# Nanobody substitutions against a Flavobacteriales DUF2007 domain-containing protein

Target, a DUF2007 domain-containing protein from Flavobacteriales: MNQDYILVYEGSLVYSNRIANELISKKINPIVKNTSESARLAGFGIVNEQIIRIFVHLDELVLSKKIIKNLEI

Starting nanobody, numbered sequentially along the chain: EVQLVESGGGLVQPGGSLRLSCAASGGDVSTIILGWFRQAPGKEREFVAAISFRSGRTAYADSVKGRFTISADNSKNTAYLQMNSLKPEDTAVYYCAKLESLYPPDWGQGTLVTVSS

Here is the predicted structure of the unmutated complex.
């Protein structure tokens, strides 16, 4: 269960990997989720790029926001 | 969908106290994490404090730790921000919001707190 987890980043895979690695290096245990692609429309579908969401526990929120801000993404 | 309305702002002297309220309606609040944010003129909105209605766990920005206390009354679906030892630097419009989203469409009008002698 991911109760009391807060979304702290949503974006590309490359930036999310940098963020997750830095959080882990500071002993934070982020949850990283890949957003599903949207459904195809008649004829040609709308294709969403992969969007990565990073969550941290409320106890880790303040430190996590500082870490992300320092990466200047 | 849960709707949040801020109230309780006003003018207060340095060293004074003020309590803000964030009333929730229109949904199940038992799983939300409610956050207070503030925005001073010409500055970006910044995190102040948060509380989980489910667990009662809290978080505070360093600039307010020890001076501000966030609490929740689950029976009233309301969170409170008790602000003590107020400084002119605390002057801002204060907003409450659900922490489940990074995007501001859930921002209300806010409540203005002015700390001035």
């Amino acid at each position: 269960m991911n109760q009391d987890y807060i979304l702290v980043y949503e974006g590309s895979l490359v930036y999310s990997n940098r963020i997750a690695n830095e959080l882990i290096s500071k002993k934070i245990n982020p949850i990283v989720k890949n957003t599903s692609e949207s459904a195809r429309l008649a004829g040609f579908g709308i294709v969403n790029e992969q969007i990565i969401r990073i969550f941290v526990h409320l106890d880790e929120l303040v430190l996590s926001k500082k870490i992300i801000k320092n990466l200047e993404i | 969908e849960v709707q949040l309305v801020e109230s309780g702002g006003g003018l207060v002297q340095p060293g004074g106290s003020l309590r803000l309220s964030c009333a929730a309606s229109g949904g199940d609040v038992s799983t939300i994490i409610l956050g207070w944010f503030r925005q001073a003129p010409g500055k970006e909105r910044e995190f102040v404090a948060a509380i989980s209605f489910r667990s009662g766990r809290t978080a505070y920005a360093d600039s307010v730790k020890g001076r501000f206390t966030i609490s929740a009354d689950n029976s009233k679906n309301t969170a409170y921000l008790q602000m003590n030892s107020l400084k002119p630097e605390d002057t801002a419009v204060y907003y409450c919001a659900k922490l489940e989203s990074l995007y501001p469409p859930d921002w209300g009008q806010g409540t203005l707190v002015t700390v001035s002698s």

All structures came from modelling, and the effects on binding were predicted from those models rather than measured.

## Trial 1: p.Phe53Trp + p.Arg54Lys

In the nanobody's CDR2, Phe53 had no consistent target contact, while Arg54 lay against target Gln3 and formed a salt bridge with Asp4. The double variant was expected to be a weaker binder than the starting design, which remained the baseline. It could not be placed reliably on the target. The shorter reach of lysine or the bulk of tryptophan might have been responsible.

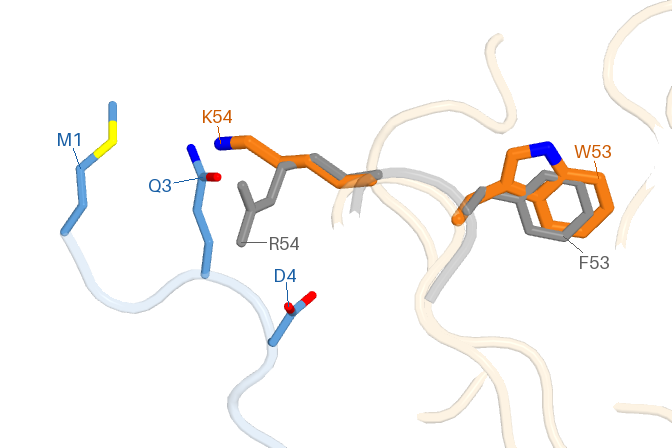
The p.Phe53Trp + p.Arg54Lys variant on the earlier pose, with old side chains gray, new ones orange, and target Met1, Gln3 and Asp4 blue. Dashes in these pictures mark polar contacts in a single prediction; the text goes by what most predictions agree on, which may be fewer bonds.

## Trial 2: p.Ile33Leu

Ile33 in CDR1 nestled against target Asp4, Ile6 and Leu58. Replacing it with leucine was predicted to diminish binding, and the substitution was dropped. No dependable pose emerged. Because these isomers differ in where they branch, the site probably required a particular shape as well as hydrophobicity.

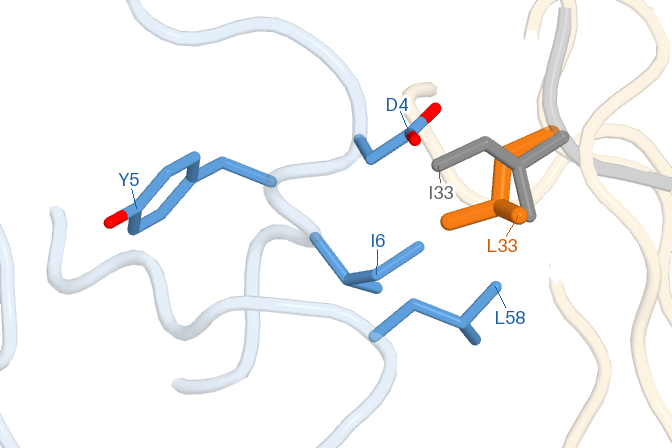
The p.Ile33Leu variant overlaid on the earlier pose, with target Asp4, Tyr5, Ile6 and Leu58.

## Trial 3: p.Arg54Asn + p.Glu100Ile

Nanobody Arg54 contacted target Gln3 and paired with Asp4, whereas Glu100 in CDR3 only grazed target Leu7. Together, the substitutions were predicted to boost binding, and the variant became the baseline.

Asn54 gave up the salt bridge but hydrogen-bonded to Gln3, and Ile100 brushed target Tyr5. Nanobody Leu102 lost its packing against target Leu7 and Tyr9. The new hydrogen bond may have helped, as may removing a charge beside a hydrophobic strand, but the two contributions could not be separated.

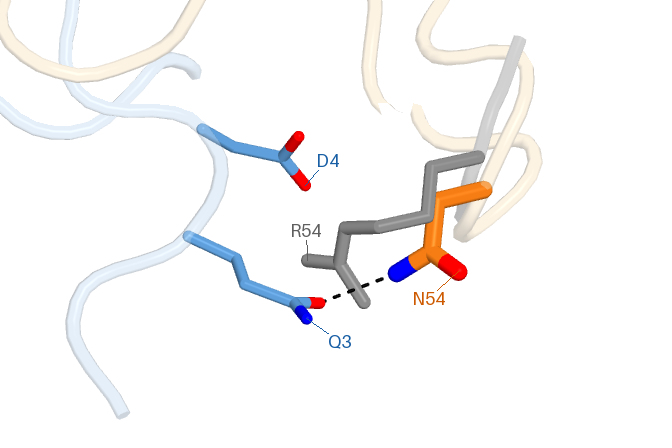
The p.Arg54Asn substitution beside target Gln3 and Asp4.

## Trial 4: p.Pro105Lys

Pro105 in CDR3 rested against target Leu7. With lysine there, the nanobody was expected to be a stronger binder, so this became the new baseline. Lys105 had no persistent target contact, and framework Phe47 lost its contact with target Val62. These changes did not explain the gain, although removing proline's backbone constraint might have let CDR3 settle more favorably.

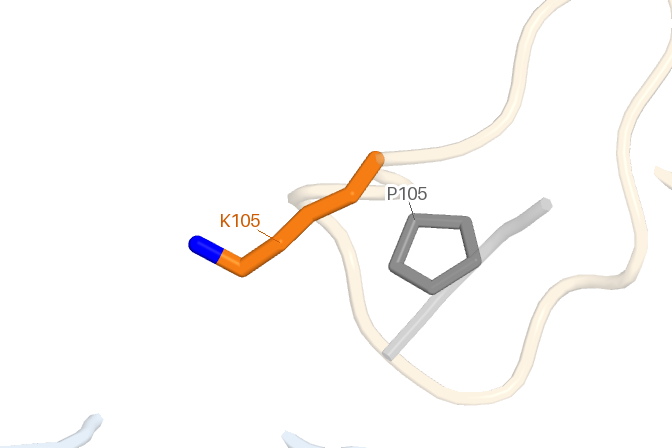
The p.Pro105Lys site, with the old binder overlaid on the new pose and no target residue close enough to draw.

## Trial 5: p.Ser52Asp

Ser52 in CDR2 formed a hydrogen bond with target Asp4. Aspartate at this position was predicted to diminish binding sharply and was not retained. The variant's placement was uncertain. A carboxylate would be unable to donate serine's hydrogen bond and would probably repel Asp4.

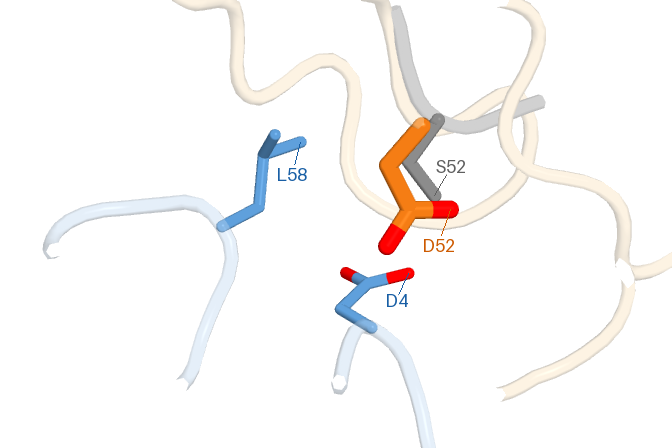
The p.Ser52Asp variant on the earlier pose, with target Asp4 and Leu58.

## Trial 6: p.Ser101Asn

Ser101 in CDR3 sat against target Leu7. The asparagine variant was expected to be a much weaker binder, leaving the baseline unchanged. Modelling produced no trustworthy complex. Although also polar, asparagine might not have reproduced the fit of serine's small hydroxyl-bearing side chain beside the target strand.

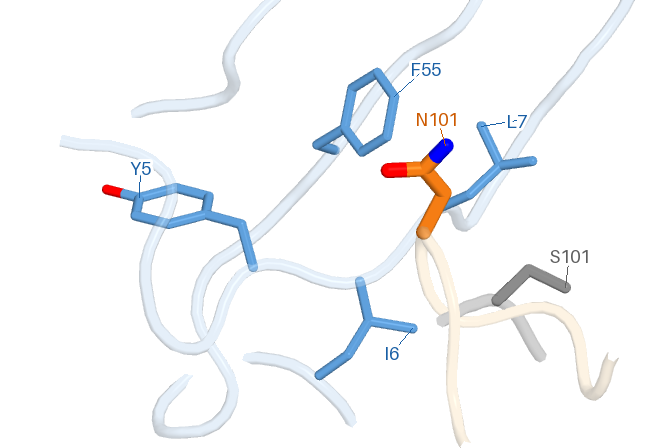
The p.Ser101Asn variant superimposed on the earlier pose, with target Tyr5, Ile6, Leu7 and Phe55.

## Trial 7: p.Thr31Pro + p.Ser52Thr

Thr31 in CDR1 made only glancing contact with target Gln3, and nanobody Ser52 hydrogen-bonded to Asp4. This pair was predicted to diminish binding greatly and was discarded. No reliable pose was found. Threonine kept a hydroxyl at position 52, but its extra methyl could have crowded the site; alternatively, proline could have distorted CDR1.

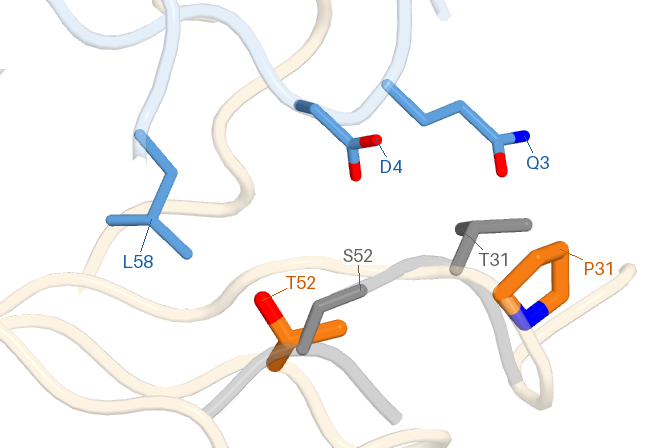
The p.Thr31Pro + p.Ser52Thr substitutions with target Gln3, Asp4 and Leu58.

## Trial 8: p.Thr58Val

The nanobody's Thr58, in CDR2, lightly touched target Leu58. Valine, which exchanges threonine's hydroxyl for a methyl, was expected to make a far weaker binder, and the baseline stood. Val58 kept the same marginal contact, so the interface offered no clear explanation for the loss.

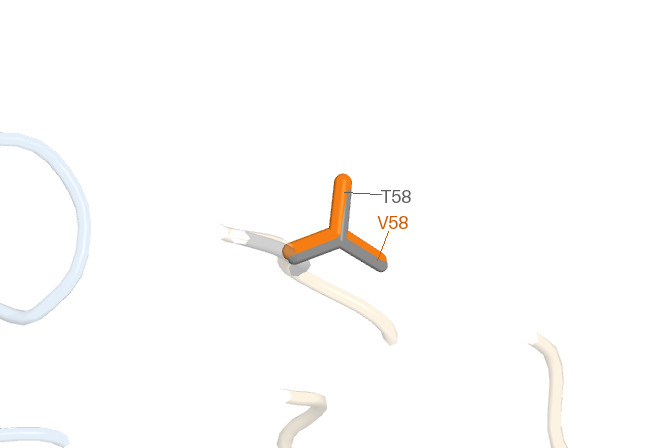
The p.Thr58Val site, with no target residue near enough to be shown.

## Trial 9: p.Leu102Gln

Leu102 in CDR3 made a backbone-to-backbone hydrogen bond with target Leu7 and packed against Val8, Leu61 and Lys65. Glutamine was predicted to diminish binding severely and was rejected. The variant lacked a well-defined pose. Its backbone could in principle still hydrogen-bond, but a polar amide was probably ill suited to a site bordered by Val8, Leu61 and the aliphatic part of Lys65.

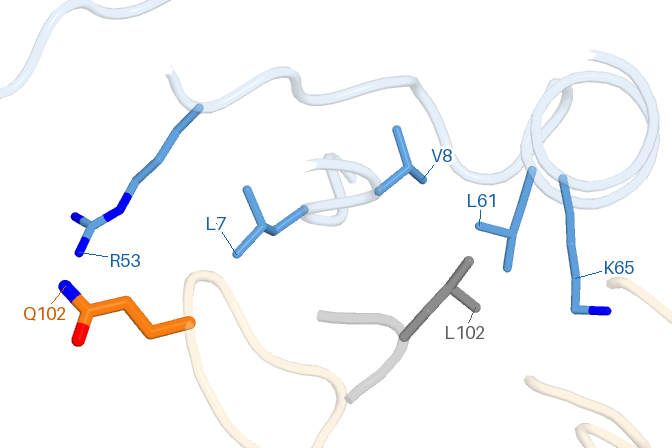
The p.Leu102Gln variant on the earlier pose, with target Leu7, Val8, Arg53, Leu61 and Lys65.

## Trial 10: p.Ser55Gly

Like Ser52, CDR2 residue Ser55 hydrogen-bonded to target Asp4. A much weaker binder was expected with glycine in its place, so serine stayed. The model could not settle on a convincing complex. Removing the side chain presumably deprived Asp4 of a hydroxyl partner, and it may also have loosened the loop.

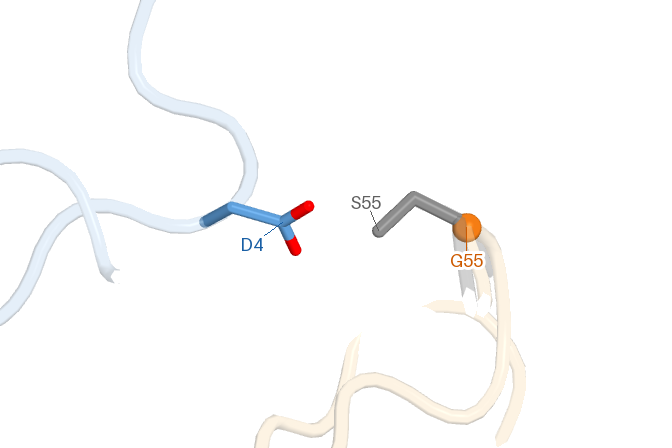
The p.Ser55Gly variant overlaid on the earlier pose beside target Asp4.

## Trial 11: p.Ser55Lys

Here nanobody Ser55, with its hydrogen bond to target Asp4, was exchanged for a long, positively charged residue. The substitution was predicted to diminish binding markedly and was not kept. Again the pose was unresolved. Together with the glycine result, this suggested that Asp4 favored a short, well-placed hydrogen-bond donor, for which an opposite charge was no substitute.

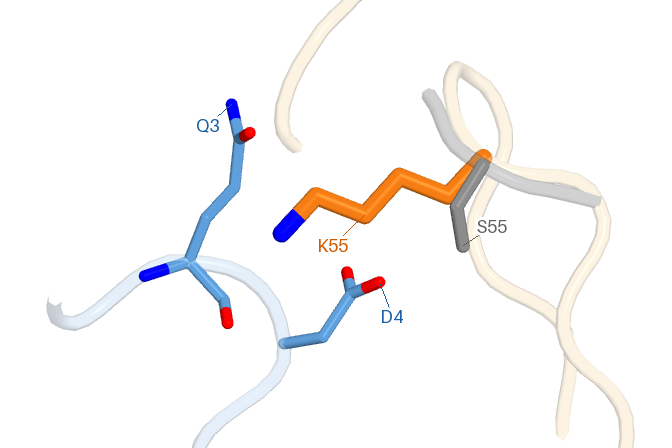
The p.Ser55Lys variant on the earlier pose, with target Gln3 and Asp4.

## Trial 12: p.Ser101Ala

Alanine removed only the hydroxyl from nanobody Ser101, which lay against target Leu7. The result was expected to be a far weaker binder, and the baseline was retained. No credible pose was obtained. Since a smaller residue fared badly too, crowding alone could not account for this position's sensitivity. The hydroxyl may have supported the shape of CDR3, though its contact with Leu7 did not establish that.

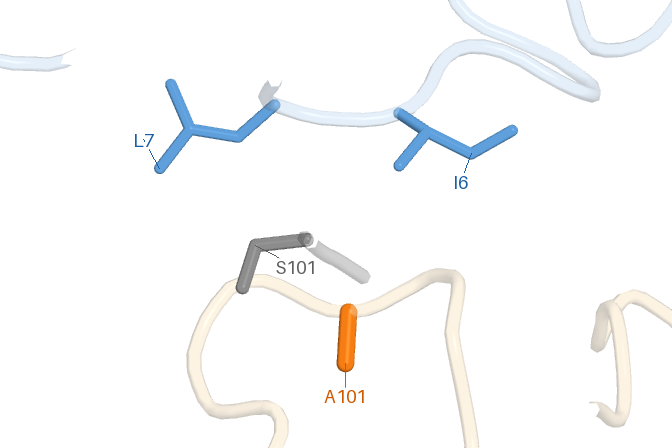
The p.Ser101Ala variant superimposed on the earlier pose, with target Ile6 and Leu7.

## Trial 13: p.Leu99Asn

Leu99 in CDR3 made a hydrophobic contact with target Ile6. Asparagine was predicted to diminish binding, so leucine was kept.

Asn99 had no lasting target contact, and nanobody Ile33 lost its packing against target Leu58. New contacts appeared between nanobody Arg57 and target His57, and between nanobody Ile100 and target Ile6. These apparently failed to compensate for the loss of nonpolar packing around Ile6 and Leu58.

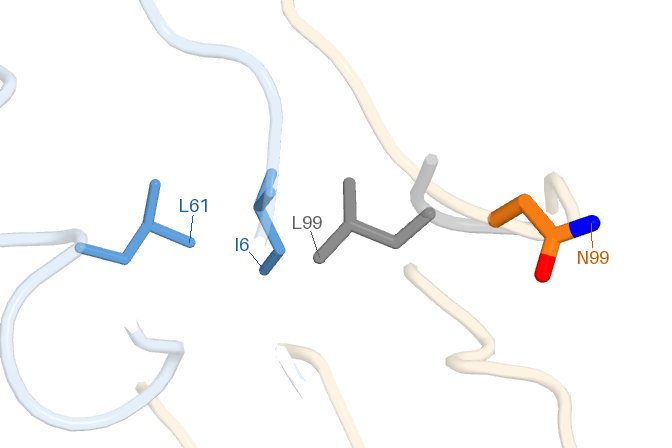
The p.Leu99Asn substitution with target Ile6 and Leu61.

## Trial 14: p.Ser52Phe

An aromatic ring replaced the hydroxyl of nanobody Ser52, a hydrogen-bond partner of target Asp4. This variant was expected to be a much weaker binder and was set aside. It could not be positioned with confidence. Phenylalanine offered no side-chain donor and was probably too bulky. Every replacement tried here was larger than serine, consistent with a tight site needing a small donor.

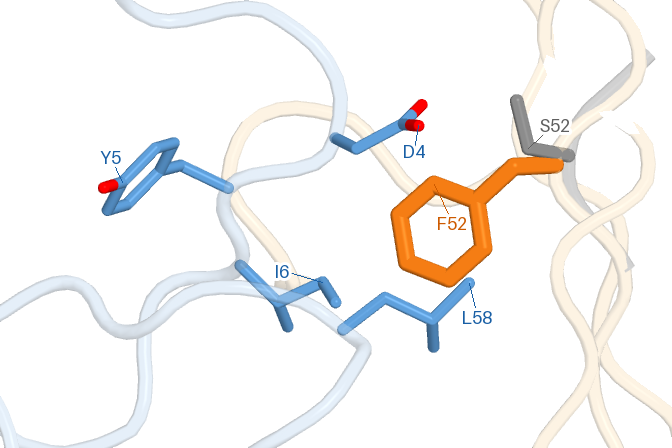
The p.Ser52Phe variant on the earlier pose, with target Asp4, Tyr5, Ile6 and Leu58.

## Trial 15: p.Leu102Ile

Nanobody Leu102 bonded through its backbone to target Leu7 and lay against Val8, Leu61 and Lys65. Its isomer isoleucine was predicted to boost binding and entered the baseline.

Ile102 preserved all of these contacts, so the gain involved no new partner. Unlike glutamine, it kept the site hydrophobic. Branching at the beta carbon might have improved the fit or favored the extended backbone needed to pair with the target strand.

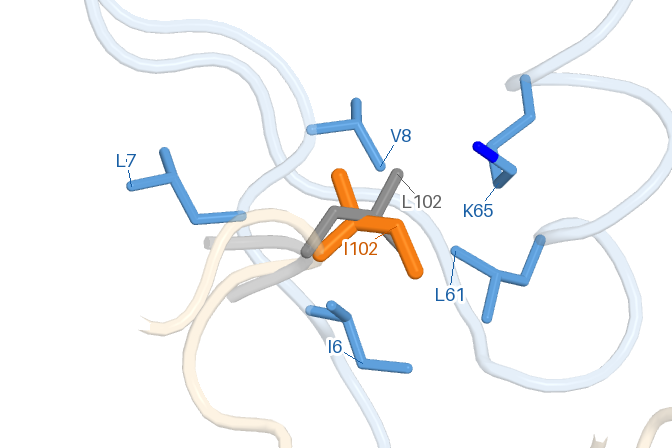
The p.Leu102Ile substitution among target Ile6, Leu7, Val8, Leu61 and Lys65.

## Trial 16: p.Ile32Tyr + p.Ile102Leu

Ile32 in CDR1 had no regular target contact, while nanobody Ile102 hydrogen-bonded to the backbone of target Leu7 and touched Val8, Leu61 and Lys65. The combination was expected to give a weaker binder, and both isoleucines were retained.

Tyr32 likewise made no sustained contact, and Leu102 kept the same partners. Given trial 15, the return to leucine could have accounted for the decline, leaving the effect of tyrosine uncertain.

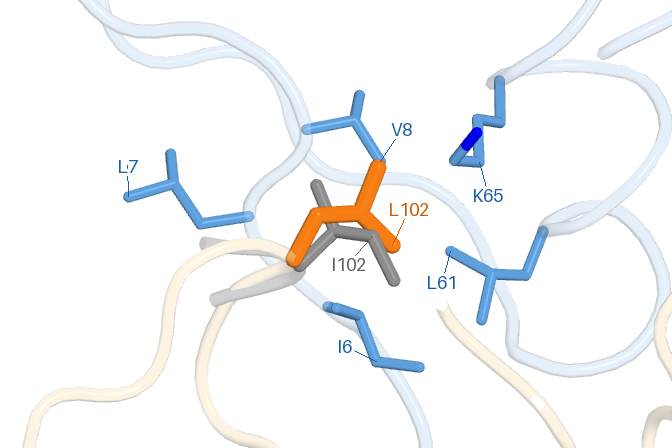
The p.Ile102Leu substitution among target Ile6, Leu7, Val8, Leu61 and Lys65.

## Trial 17: p.Asn54Tyr

Asn54 in CDR2 hydrogen-bonded to target Gln3. Tyrosine was predicted to diminish binding substantially, and the baseline did not change. Tyr54 leaned against Gln3 without making the hydrogen bond. The compact amide probably suited this polar loop better than a large ring with a distant hydroxyl.

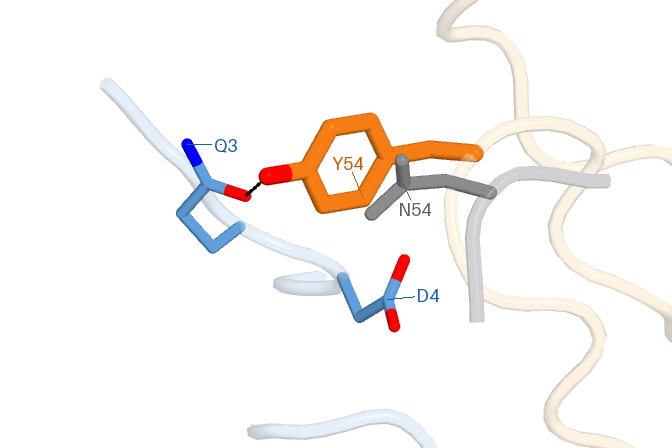
The p.Asn54Tyr substitution beside target Gln3 and Asp4.

## Trial 18: p.Ser101Met

Methionine put a long, nonpolar side chain in place of nanobody Ser101, next to target Leu7. A far weaker binder was expected, so the substitution was abandoned. The modelled pose was unreliable. Asparagine, alanine and methionine had all fared poorly, suggesting that serine's combination of small size and a hydroxyl mattered more than hydrophobicity here.

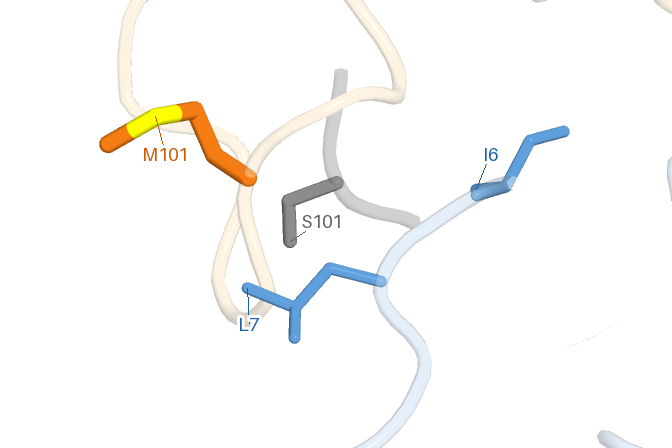
The p.Ser101Met variant overlaid on the earlier pose, with target Ile6 and Leu7.

## Trial 19: p.Thr58Ala

Nanobody Thr58, which just reached target Leu58, was shortened to alanine. Binding was predicted to be essentially unchanged, and the baseline kept threonine. Ala58 made the same faint contact. The hydroxyl therefore seemed dispensable, so its removal was unlikely to explain the valine result in trial 8, whose cause remained unclear.

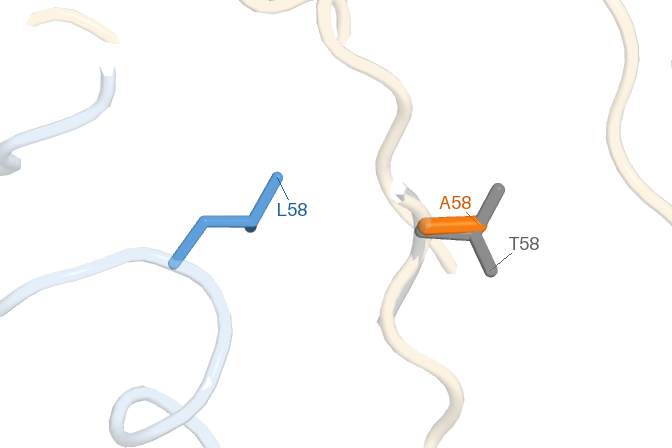
The p.Thr58Ala substitution near target Leu58.

## The resulting design and the target's preferences

The best design was the baseline from trial 15: EVQLVESGGGLVQPGGSLRLSCAASGGDVSTIILGWFRQAPGKEREFVAAISFNSGRTAYADSVKGRFTISADNSKNTAYLQMNSLKPEDTAVYYCAKLISIYPKDWGQGTLVTVSS

It carried p.Arg54Asn + p.Glu100Ile + p.Leu102Ile + p.Pro105Lys and was expected to be a much stronger binder than the starting nanobody, although its modelled interface was only moderately confident.

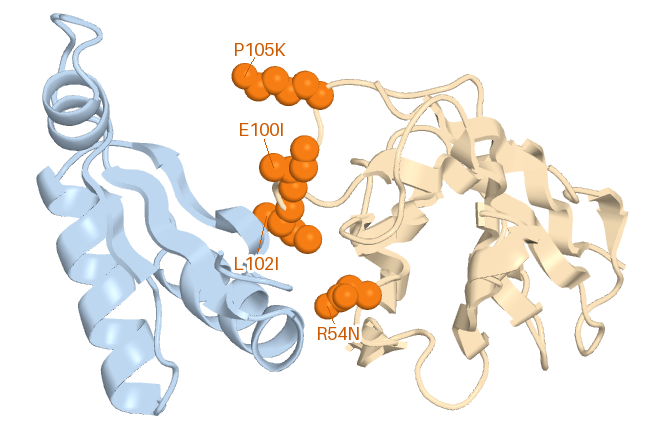
The whole final complex, with the target pale blue, the binder pale orange and the side chains that differ from the start as orange spheres.

Along the target's strand and neighboring helix, the predictions favored well-shaped hydrophobic side chains: nanobody Ile33 against Ile6 and Leu58, Leu99 against Ile6, and Ile102 against Val8, Leu61 and Lys65. Nanobody Ile100 and Ile102 also hydrogen-bonded to the backbone of target Leu7, with serine preferred between them at position 101. Lysine was favored over proline at nanobody position 105, apparently indirectly.

At the target's N-terminal loop, the predictions favored small polar partners: nanobody Ser52 and Ser55 for Asp4, and Asn54 for Gln3. On the helix, nanobody Phe47 and Ala59 packed against Leu61 and Leu58, respectively, while nanobody Arg57 and Asp62 formed salt bridges with Asp59 and Lys66. The importance of these last residues was not tested by substitution.

The predictions argued against polar amides at nanobody positions 99 and 102, aromatic rings at 52 and 54, an acidic residue facing target Asp4, and replacing Ser55 or Ser101. Even the conservative p.Ile33Leu and p.Thr58Val were disfavored, so the modelled interface appeared to depend on exact shape as well as suitable chemistry.